Student: The target is tRNA selenocysteine 1-associated protein 1: MAASLWMGDLEPYMDENFISRAFATMGETVMSVKIIRNRLTGIPAGYCFVEFADLATAEKCLHKINGKPLPGATPLLSLQLPHLGS

The starting antibody Fv is: VH: EVQLVESGGGLVQPGRSLRLSCTASGFTLSDHSMSWVRQAPGKGLEWVAEIKEEALDFHTEYAESVKGRFTISRDDSKSIVYLQMNSLRTEDTALYYCTRMKRVMGIIIRGSDEYKPVWGKGTTVTVSS VL: DIQMTQSPSSVSASVGDRVTITCRASQSIGKFLNWYQQKPGKAPKLLIYAASYLESGVPSRFSGSGSGTDFTLTISSLQPEDFASYFCQQSFNTPYTFGGGTKVEME

The predicted pose of the binder on its target:
């Protein structure tokens, strides 16, 4: 049975393809990624839903990556923010 | 500053109605699911209702004890969540909290505070003859 | 509905004690279990989500464990500010029911 993860705190460059590849890099195949956008402006809301084939896969991904940067992510302003990285 | 402020509580007789309001500030309400949780005097917490954001079709859920009597709704343009309470009973007497709860199946990839749970201070509803 | 049975209902303890609170679900809820702290006159504060994840800003002396039906909140060395009531909540299916609470009070 398919299951979805809510994933927030997205950077503007993290589109559907970026997110799908990030999960593939971790060895996980996603069924779809839906970036949520304001319906009137089209501006990304900063979160998405990631659909997996089943609940067990979604739970595994939750515990695997919660609180960690996605593979391939560029830390936001890491060169300009001395406290970034925890 | 992220804030939730509840209002509309009061003393009412059984069978009457009240509408609670929850005014959100410091965040974009339309991006979030919102809930009501109540606590009777000297008692534990009881989840009451949830309304999803527009991206999830404003789906609503209710505790069995209030289903058919209470209606949760939202006006994202005003940043307000409502709880319409009809046919009030003495057992509905409680402090009613508006809350933005932690996402059940959620990941925060950068550790932002923007998605932390938020609770209001609550508004008191007393249903008494 | 999923019933959450929390024990003990109260604990008398001293600063420095290890305190353990348990929560049992009437059916399997995986790891979909939250722990809250509530002080008198204040709103609940989330401590632990998904059974074992510490919410940002919560001291590391708090920890959670468990899966399925049996869950534990542990305070490794009780501090004066930890005297409060604690609630578990299942987040598996609506209604997202709470346990009955545990009051941790000064001995």
């Amino acid at each position: 049975m398919a299951a979805s993860l809510w994933m927030g705190d997205l950077e503007p460059y993290m589109d559907e393809n970026f997110i799908s590849r990030a999960f593939a890099t971790m060895g996980e195949t996603v069924m779809s990624v839906k970036i949520i956008r304001n319906r009137l402006t089209g501006i990304p809301a900063g979160y998405c839903f990631v659909e997996f084939a089943d609940l067990a896969t979604a739970e595994k991904c939750l515990h695997k990556i919660n609180g960690k940067p996605l593979p391939g992510a560029t830390p936001l302003l890491s060169l300009q923010l001395p406290h970034l990285g925890s | 500053e992220v804030q939730l402020v509840e209002s509309g509580g009061g003393l009412v007789q059984p069978g009457r109605s009240l509408r609670l309001s929850c005014t959100a500030s410091g965040f974009t309400l339309s991006d979030h699911s919102m809930s009501w949780v109540r606590q009777a005097p000297g008692k534990g917490l009881e989840w009451v209702a949830e309304i999803k954001e527009e991206a999830l079709d404003f789906h609503t859920e209710y505790a069995e004890s209030v289903k058919g009597r209470f209606t949760i709704s939202r006006d994202d343009s005003k940043s307000i969540v409502y709880l319409q309470m009809n046919s009030l009973r003495t057992e509905d007497t409680a402090l009613y909290y508006c809350t933005r709860m932690k996402r059940v199946m959620g990941i925060i990839i950068r550790g932002s505070d923007e998605y932390k749970p938020v609770w209001g201070k609550g508004t008191t509803v007393t249903v008494s003859s | 509905d999923i019933q959450m049975t929390q024990s003990p209902s109260s604990v008398s303890a001293s600063v420095g004690d290890r305190v353990t609170i348990t929560c049992r679900a009437s059916q399997s809820i995986g790891k979909f279990l939250n722990w809250y702290q509530q002080k008198p006159g204040k709103a609940p504060k989330l401590l632990i989500y998904a059974a074992s994840y510490l919410e940002s800003g919560v001291p590391s002396r708090f920890s959670g464990s468990g899966s399925g039906t049996d869950f534990t909140l542990t305070i490794s060395s009780l501090q004066p500010e930890d005297f409060a009531s604690y609630f578990c909540q299942q987040s598996f299916n609506t209604p997202y029911t709470f346990g009955g609470g545990t009051k941790v009070e000064m001995e």

Tutor: All structures and effects here come from prediction, with no measurement of binding.

Student: Numbering sequentially along each chain, heavy (HC) and light (LC), what does HC Tyr115→Arg do?

Tutor: It is predicted to be damaging. This CDR-H3 tyrosine rests against target Trp6, Gly8 and Asp9, and with arginine the antibody cannot be placed reliably. A flexible, charged chain probably replaces the ring poorly, even with an aspartate nearby.

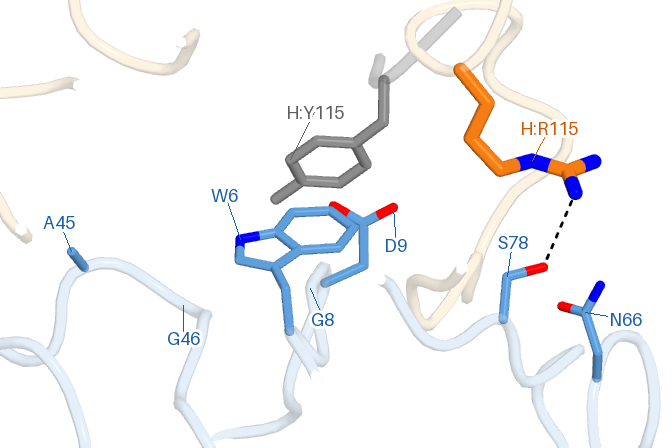
HC Tyr115→Arg near target Trp6, Gly8 and Asp9, with the old side chain gray, the new one orange and target residues blue. Dashes in these pictures mark polar contacts in a single prediction; the text counts only contacts that most of the models share.

Student: What about HC Ile108→Leu, in the same loop?

Tutor: It is predicted to be tolerated, without clear gain, so the incumbent stays. Leucine keeps the contacts with target Trp6 and Asp9 and adds Gly8. HC Ser112 gains a hydrogen bond to target Asp9, but HC Arg110 loses its salt bridge there, and HC Tyr115 leaves target Gly8 and Asp9. These shifts may cancel out.

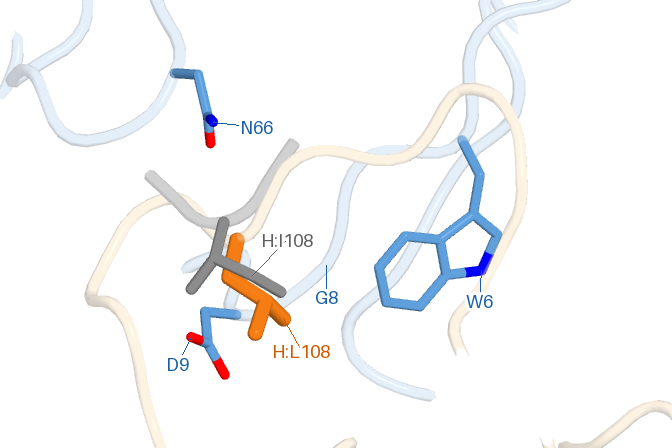
HC Ile108→Leu beside target Trp6, Gly8 and Asp9.

Student: And HC Leu56→Tyr, in CDR-H2?

Tutor: The calculation disfavors it. Leucine lies against target Phe49, whereas the tyrosine candidate has no dependable binding arrangement. The larger ring and its polar hydroxyl may fit this hydrophobic spot poorly.

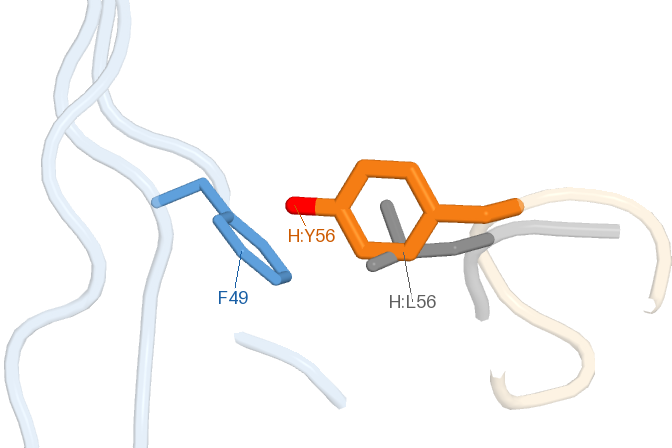
HC Leu56→Tyr overlaid on the incumbent's pose, by target Phe49.

Student: How does HC Ile107→Lys fare?

Tutor: This candidate is predicted to bind more weakly. The CDR-H3 isoleucine nestles among target Leu5, Met7, Leu62 and Ile65, while its backbone hydrogen-bonds to those of target Trp6 and Gly8. Lysine leaves the complex uncertain, plausibly because burying a charge among nonpolar groups is costly.

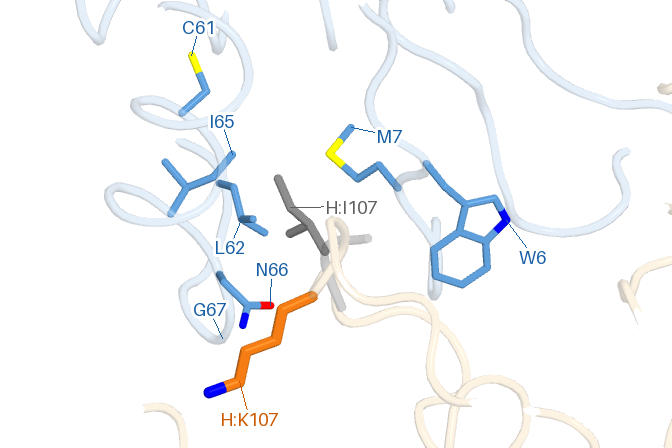
HC Ile107→Lys overlaid on the incumbent's pose, among target Met7, Leu62 and Ile65.

Student: What happens with HC Asp31→Glu, in CDR-H1?

Tutor: It is predicted to be harmless but no improvement, so it is not kept. Aspartate leans on target Tyr47; glutamate, longer but equally charged, only grazes target Ala45 and Tyr47. That contact seems to matter little.

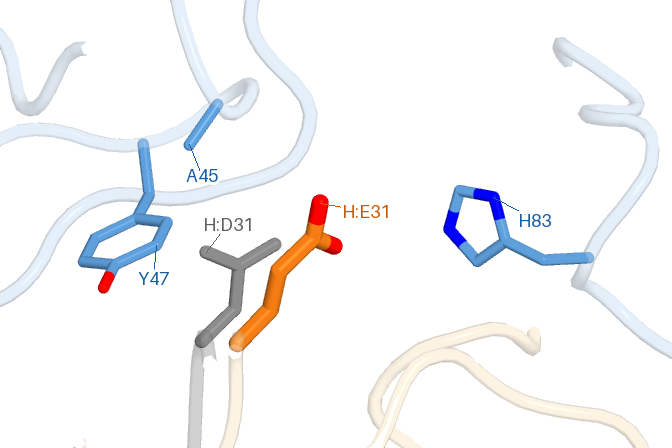
HC Asp31→Glu near target Ala45 and Tyr47.

Student: And HC Arg103→Leu, in CDR-H3?

Tutor: The predicted effect is negative. Arginine lies against target Trp6, and with leucine no trustworthy complex emerges. Simply offering the tryptophan a hydrophobic neighbor is apparently not enough.

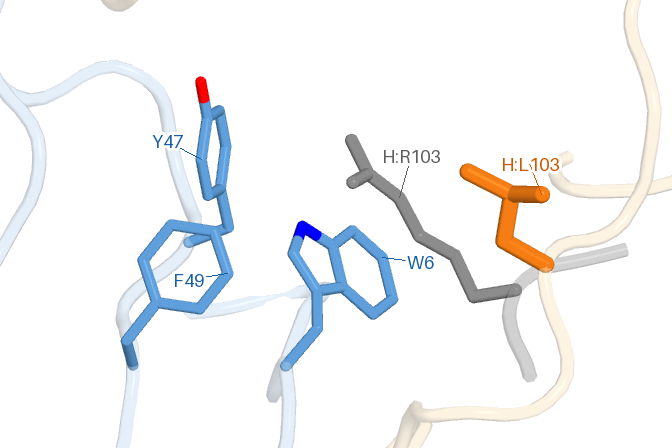
HC Arg103→Leu with target Trp6, Tyr47 and Phe49.

Student: What does HC Met105→Val do?

Tutor: It is predicted to be harmful. This CDR-H3 methionine reaches target Leu5, Ala58 and Glu59, and pairs its backbone with that of target Trp6. The valine candidate's placement is unresolved. A short side chain that branches near the backbone may lack the necessary reach.

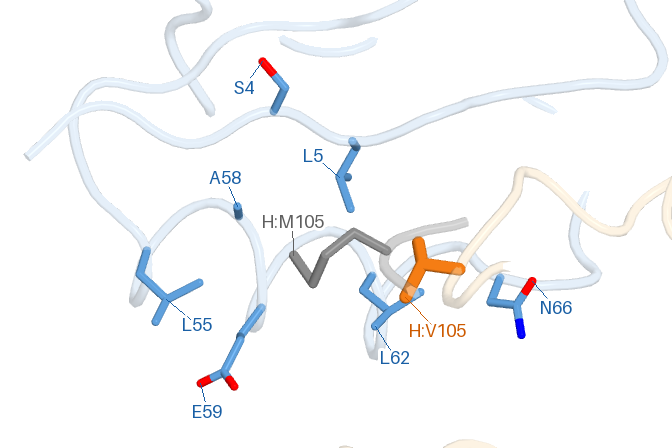
HC Met105→Val overlaid on the incumbent's pose, near target Leu5, Ala58 and Glu59.

Student: How about HC Arg103→Pro?

Tutor: The calculation strongly favors it, and it becomes the incumbent. Proline keeps the contact with target Trp6, while other contacts rearrange. HC Leu56 gains target Ile36 and Tyr47, which HC Ala55 and HC Asp31 respectively lose, and HC Asp57 replaces HC Glu54 in the salt bridge to target Arg39. Since leucine is disfavored here, the benefit may come from proline's ring constraining the loop's shape.

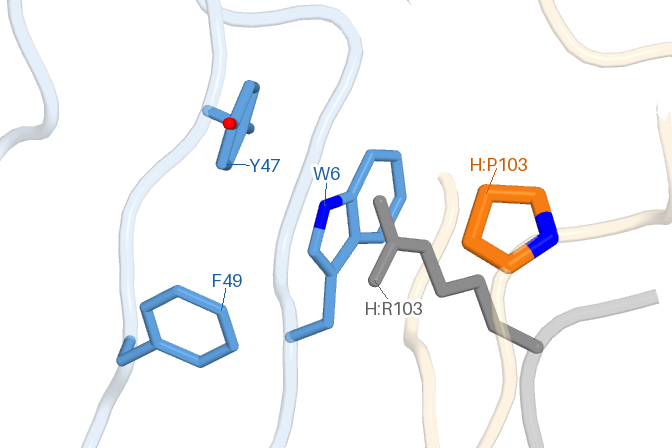
HC Arg103→Pro with target Trp6, Tyr47 and Phe49.

Student: On that background, what does HC Gly106→Phe do?

Tutor: It is predicted to be very damaging. This CDR-H3 glycine just brushes target Trp6, Leu62 and Asn66, and phenylalanine gives no reliable docking. Sparse contact need not mean spare room: the loop may depend on glycine's small size or backbone freedom.

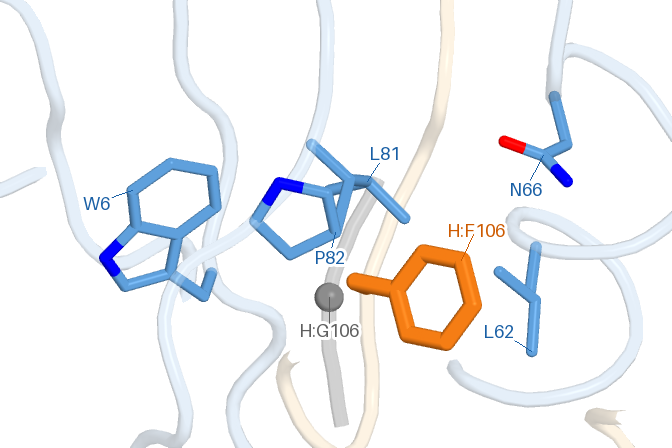
HC Gly106→Phe near target Trp6, Leu62 and Asn66.

Student: And HC Tyr115→Asn?

Tutor: The predicted effect is strongly negative. In the incumbent, tyrosine touches target Trp6 and Asp9; with asparagine, the binding mode is unclear. A small polar amide probably cannot supply the ring's broad surface.

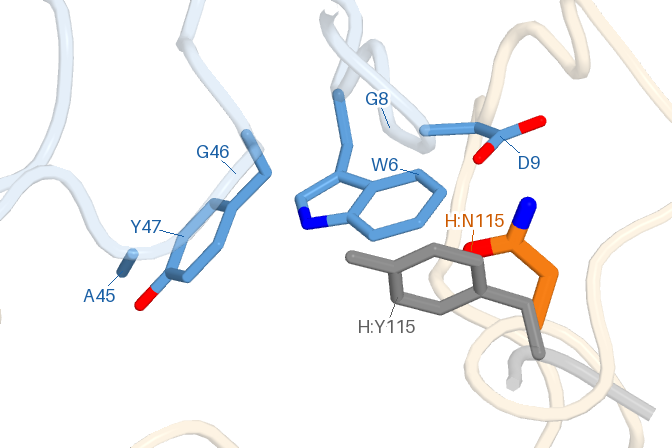
HC Tyr115→Asn beside target Trp6, Gly8 and Asp9.

Student: What about LC Tyr53→Phe, in CDR-L2?

Tutor: It is predicted to be advantageous, and joins HC Pro103 in the incumbent. Both rings contact target Leu62 and Asn66. Tyrosine also hydrogen-bonds to the backbone and side chain of target His63, whereas phenylalanine simply rests against that residue. Those bonds may not repay the cost of stripping water from the hydroxyl.

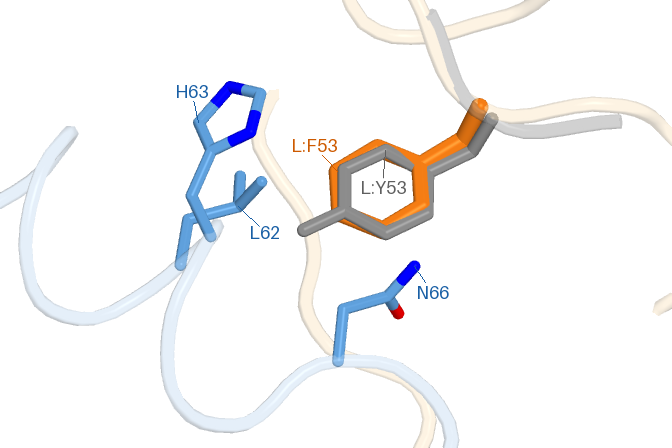
LC Tyr53→Phe by target Leu62, His63 and Asn66.

Student: How does LC Phe32→Ser, in CDR-L1, compare?

Tutor: That candidate is predicted to bind more weakly. Phenylalanine covers target Leu5, Glu59 and Leu62, while serine scarcely reaches Glu59. HC Met105 picks up target Ala58 and Glu59, and HC Ile108 target Asp9, but these apparently do not replace the lost hydrophobic cover.

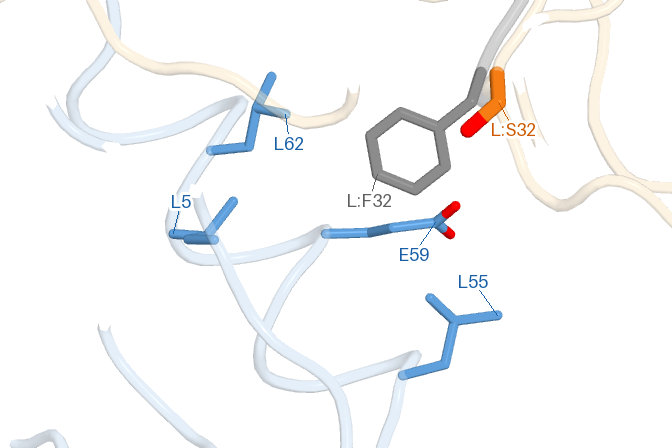
LC Phe32→Ser near target Leu5, Glu59 and Leu62.

Student: And HC Ile107→Phe?

Tutor: It is disfavored by the calculation. Phenylalanine keeps the backbone bonds and the same target neighbors: Leu5, Met7, Leu62, Ile65 and Asn66. HC Ile108 and LC Tyr49 even gain contacts, so the contacts do not explain the result. Perhaps the ring suits the pocket's shape less well.

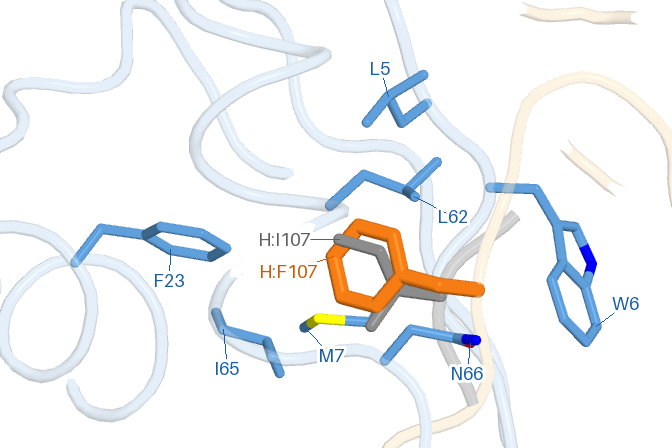
HC Ile107→Phe among target Leu5, Met7, Leu62 and Ile65.

Student: What is the effect of HC Gly106→Tyr?

Tutor: It is predicted to be very harmful. Tyrosine makes fuller contact with target Trp6 than glycine does, but HC Ile109 loses its backbone bond to target Gly8 and its contacts with target Asp9 and Leu10. As with phenylalanine, a bulky ring here may distort the loop.

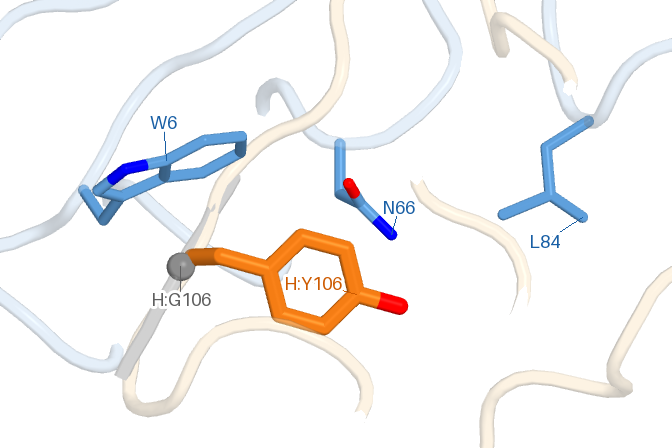
HC Gly106→Tyr near target Trp6 and Asn66.

Student: What does HC Ile108→Leu do in the present incumbent?

Tutor: Here the candidate is predicted to bind more tightly, and the mutation is kept. Both residues hydrogen-bond through their backbone to target Asn66 and Gly67, but leucine also settles against target Trp6 and Gly8. That may outweigh HC Arg110 losing its hydrogen bond and salt bridge to target Asp9 and its packing against target Glu11. The same mutation is neutral in the starting design, so its value appears to depend on context.

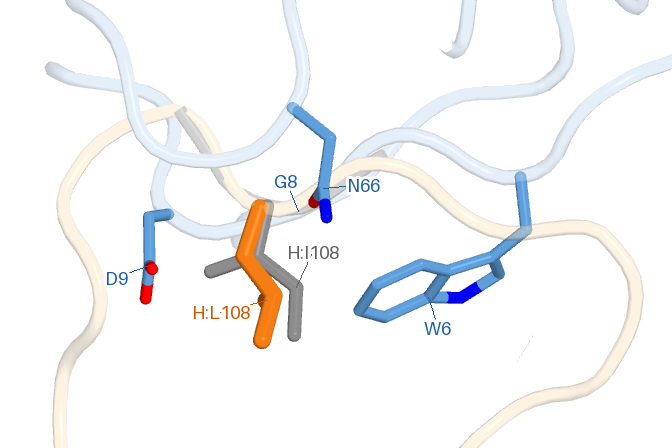
HC Ile108→Leu beside target Trp6, Gly8 and Asn66.

Student: And HC Tyr115→Ile?

Tutor: The calculation strongly disfavors it. Tyrosine sits against target Trp6, and isoleucine yields no convincing complex. With arginine and asparagine also disfavored, the position seems to need a flat aromatic surface.

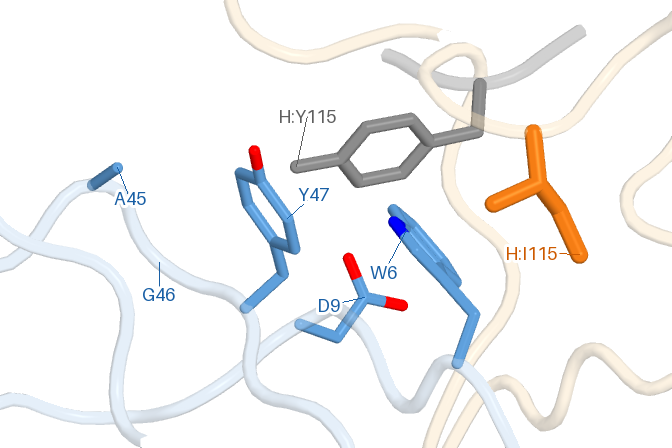
HC Tyr115→Ile near target Trp6, Asp9 and Tyr47.

Student: Which candidate ranks highest overall?

Tutor: The one carrying HC Arg103→Pro, LC Tyr53→Phe and HC Ile108→Leu. It is strongly favored over the start, though its predicted interface is only moderately confident. Its sequence is: VH: EVQLVESGGGLVQPGRSLRLSCTASGFTLSDHSMSWVRQAPGKGLEWVAEIKEEALDFHTEYAESVKGRFTISRDDSKSIVYLQMNSLRTEDTALYYCTRMKPVMGILIRGSDEYKPVWGKGTTVTVSS VL: DIQMTQSPSSVSASVGDRVTITCRASQSIGKFLNWYQQKPGKAPKLLIYAASFLESGVPSRFSGSGSGTDFTLTISSLQPEDFASYFCQQSFNTPYTFGGGTKVEME

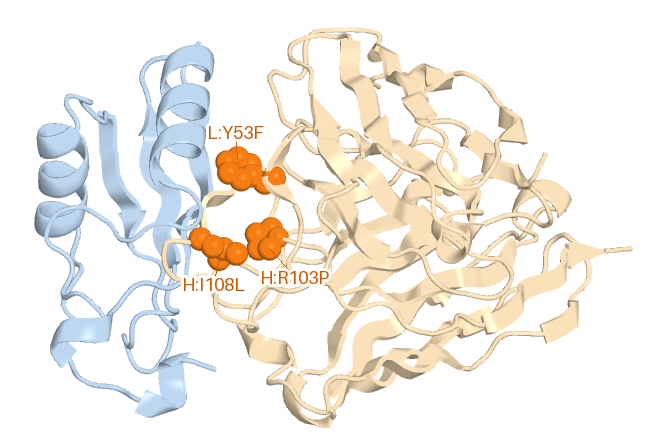
The whole complex, with the target pale blue, the binder pale orange and the side chains that differ from the start as orange spheres.

Student: What does this target want from a binder?

Tutor: The predictions favor a CDR-H3 whose backbone pairs with target Trp6 and Gly8 while its side chains fill the surrounding hydrophobic surface. That means a long methionine at HC 105, glycine at HC 106, and isoleucine at HC 107 among target Leu5, Met7, Leu62 and Ile65. Around target Trp6, they favor proline at HC 103, tyrosine at HC 115 and, in this background, leucine at HC 108.

On the flanks, they favor nonpolar contacts: HC Leu56 against target Ile36, Tyr47 and Phe49, and LC Phe32 and Phe53 around target Leu62. HC Ile109 adds hydrophobic contact, and HC Asp57 and Arg110 form salt bridges to target Arg39 and Glu11 respectively, though no mutation tests these positions.

The predictions argue against rings at HC 106, lysine or phenylalanine at HC 107, leucine at HC 103, valine at HC 105, tyrosine at HC 56, and removing the ring at HC 115 or LC 32.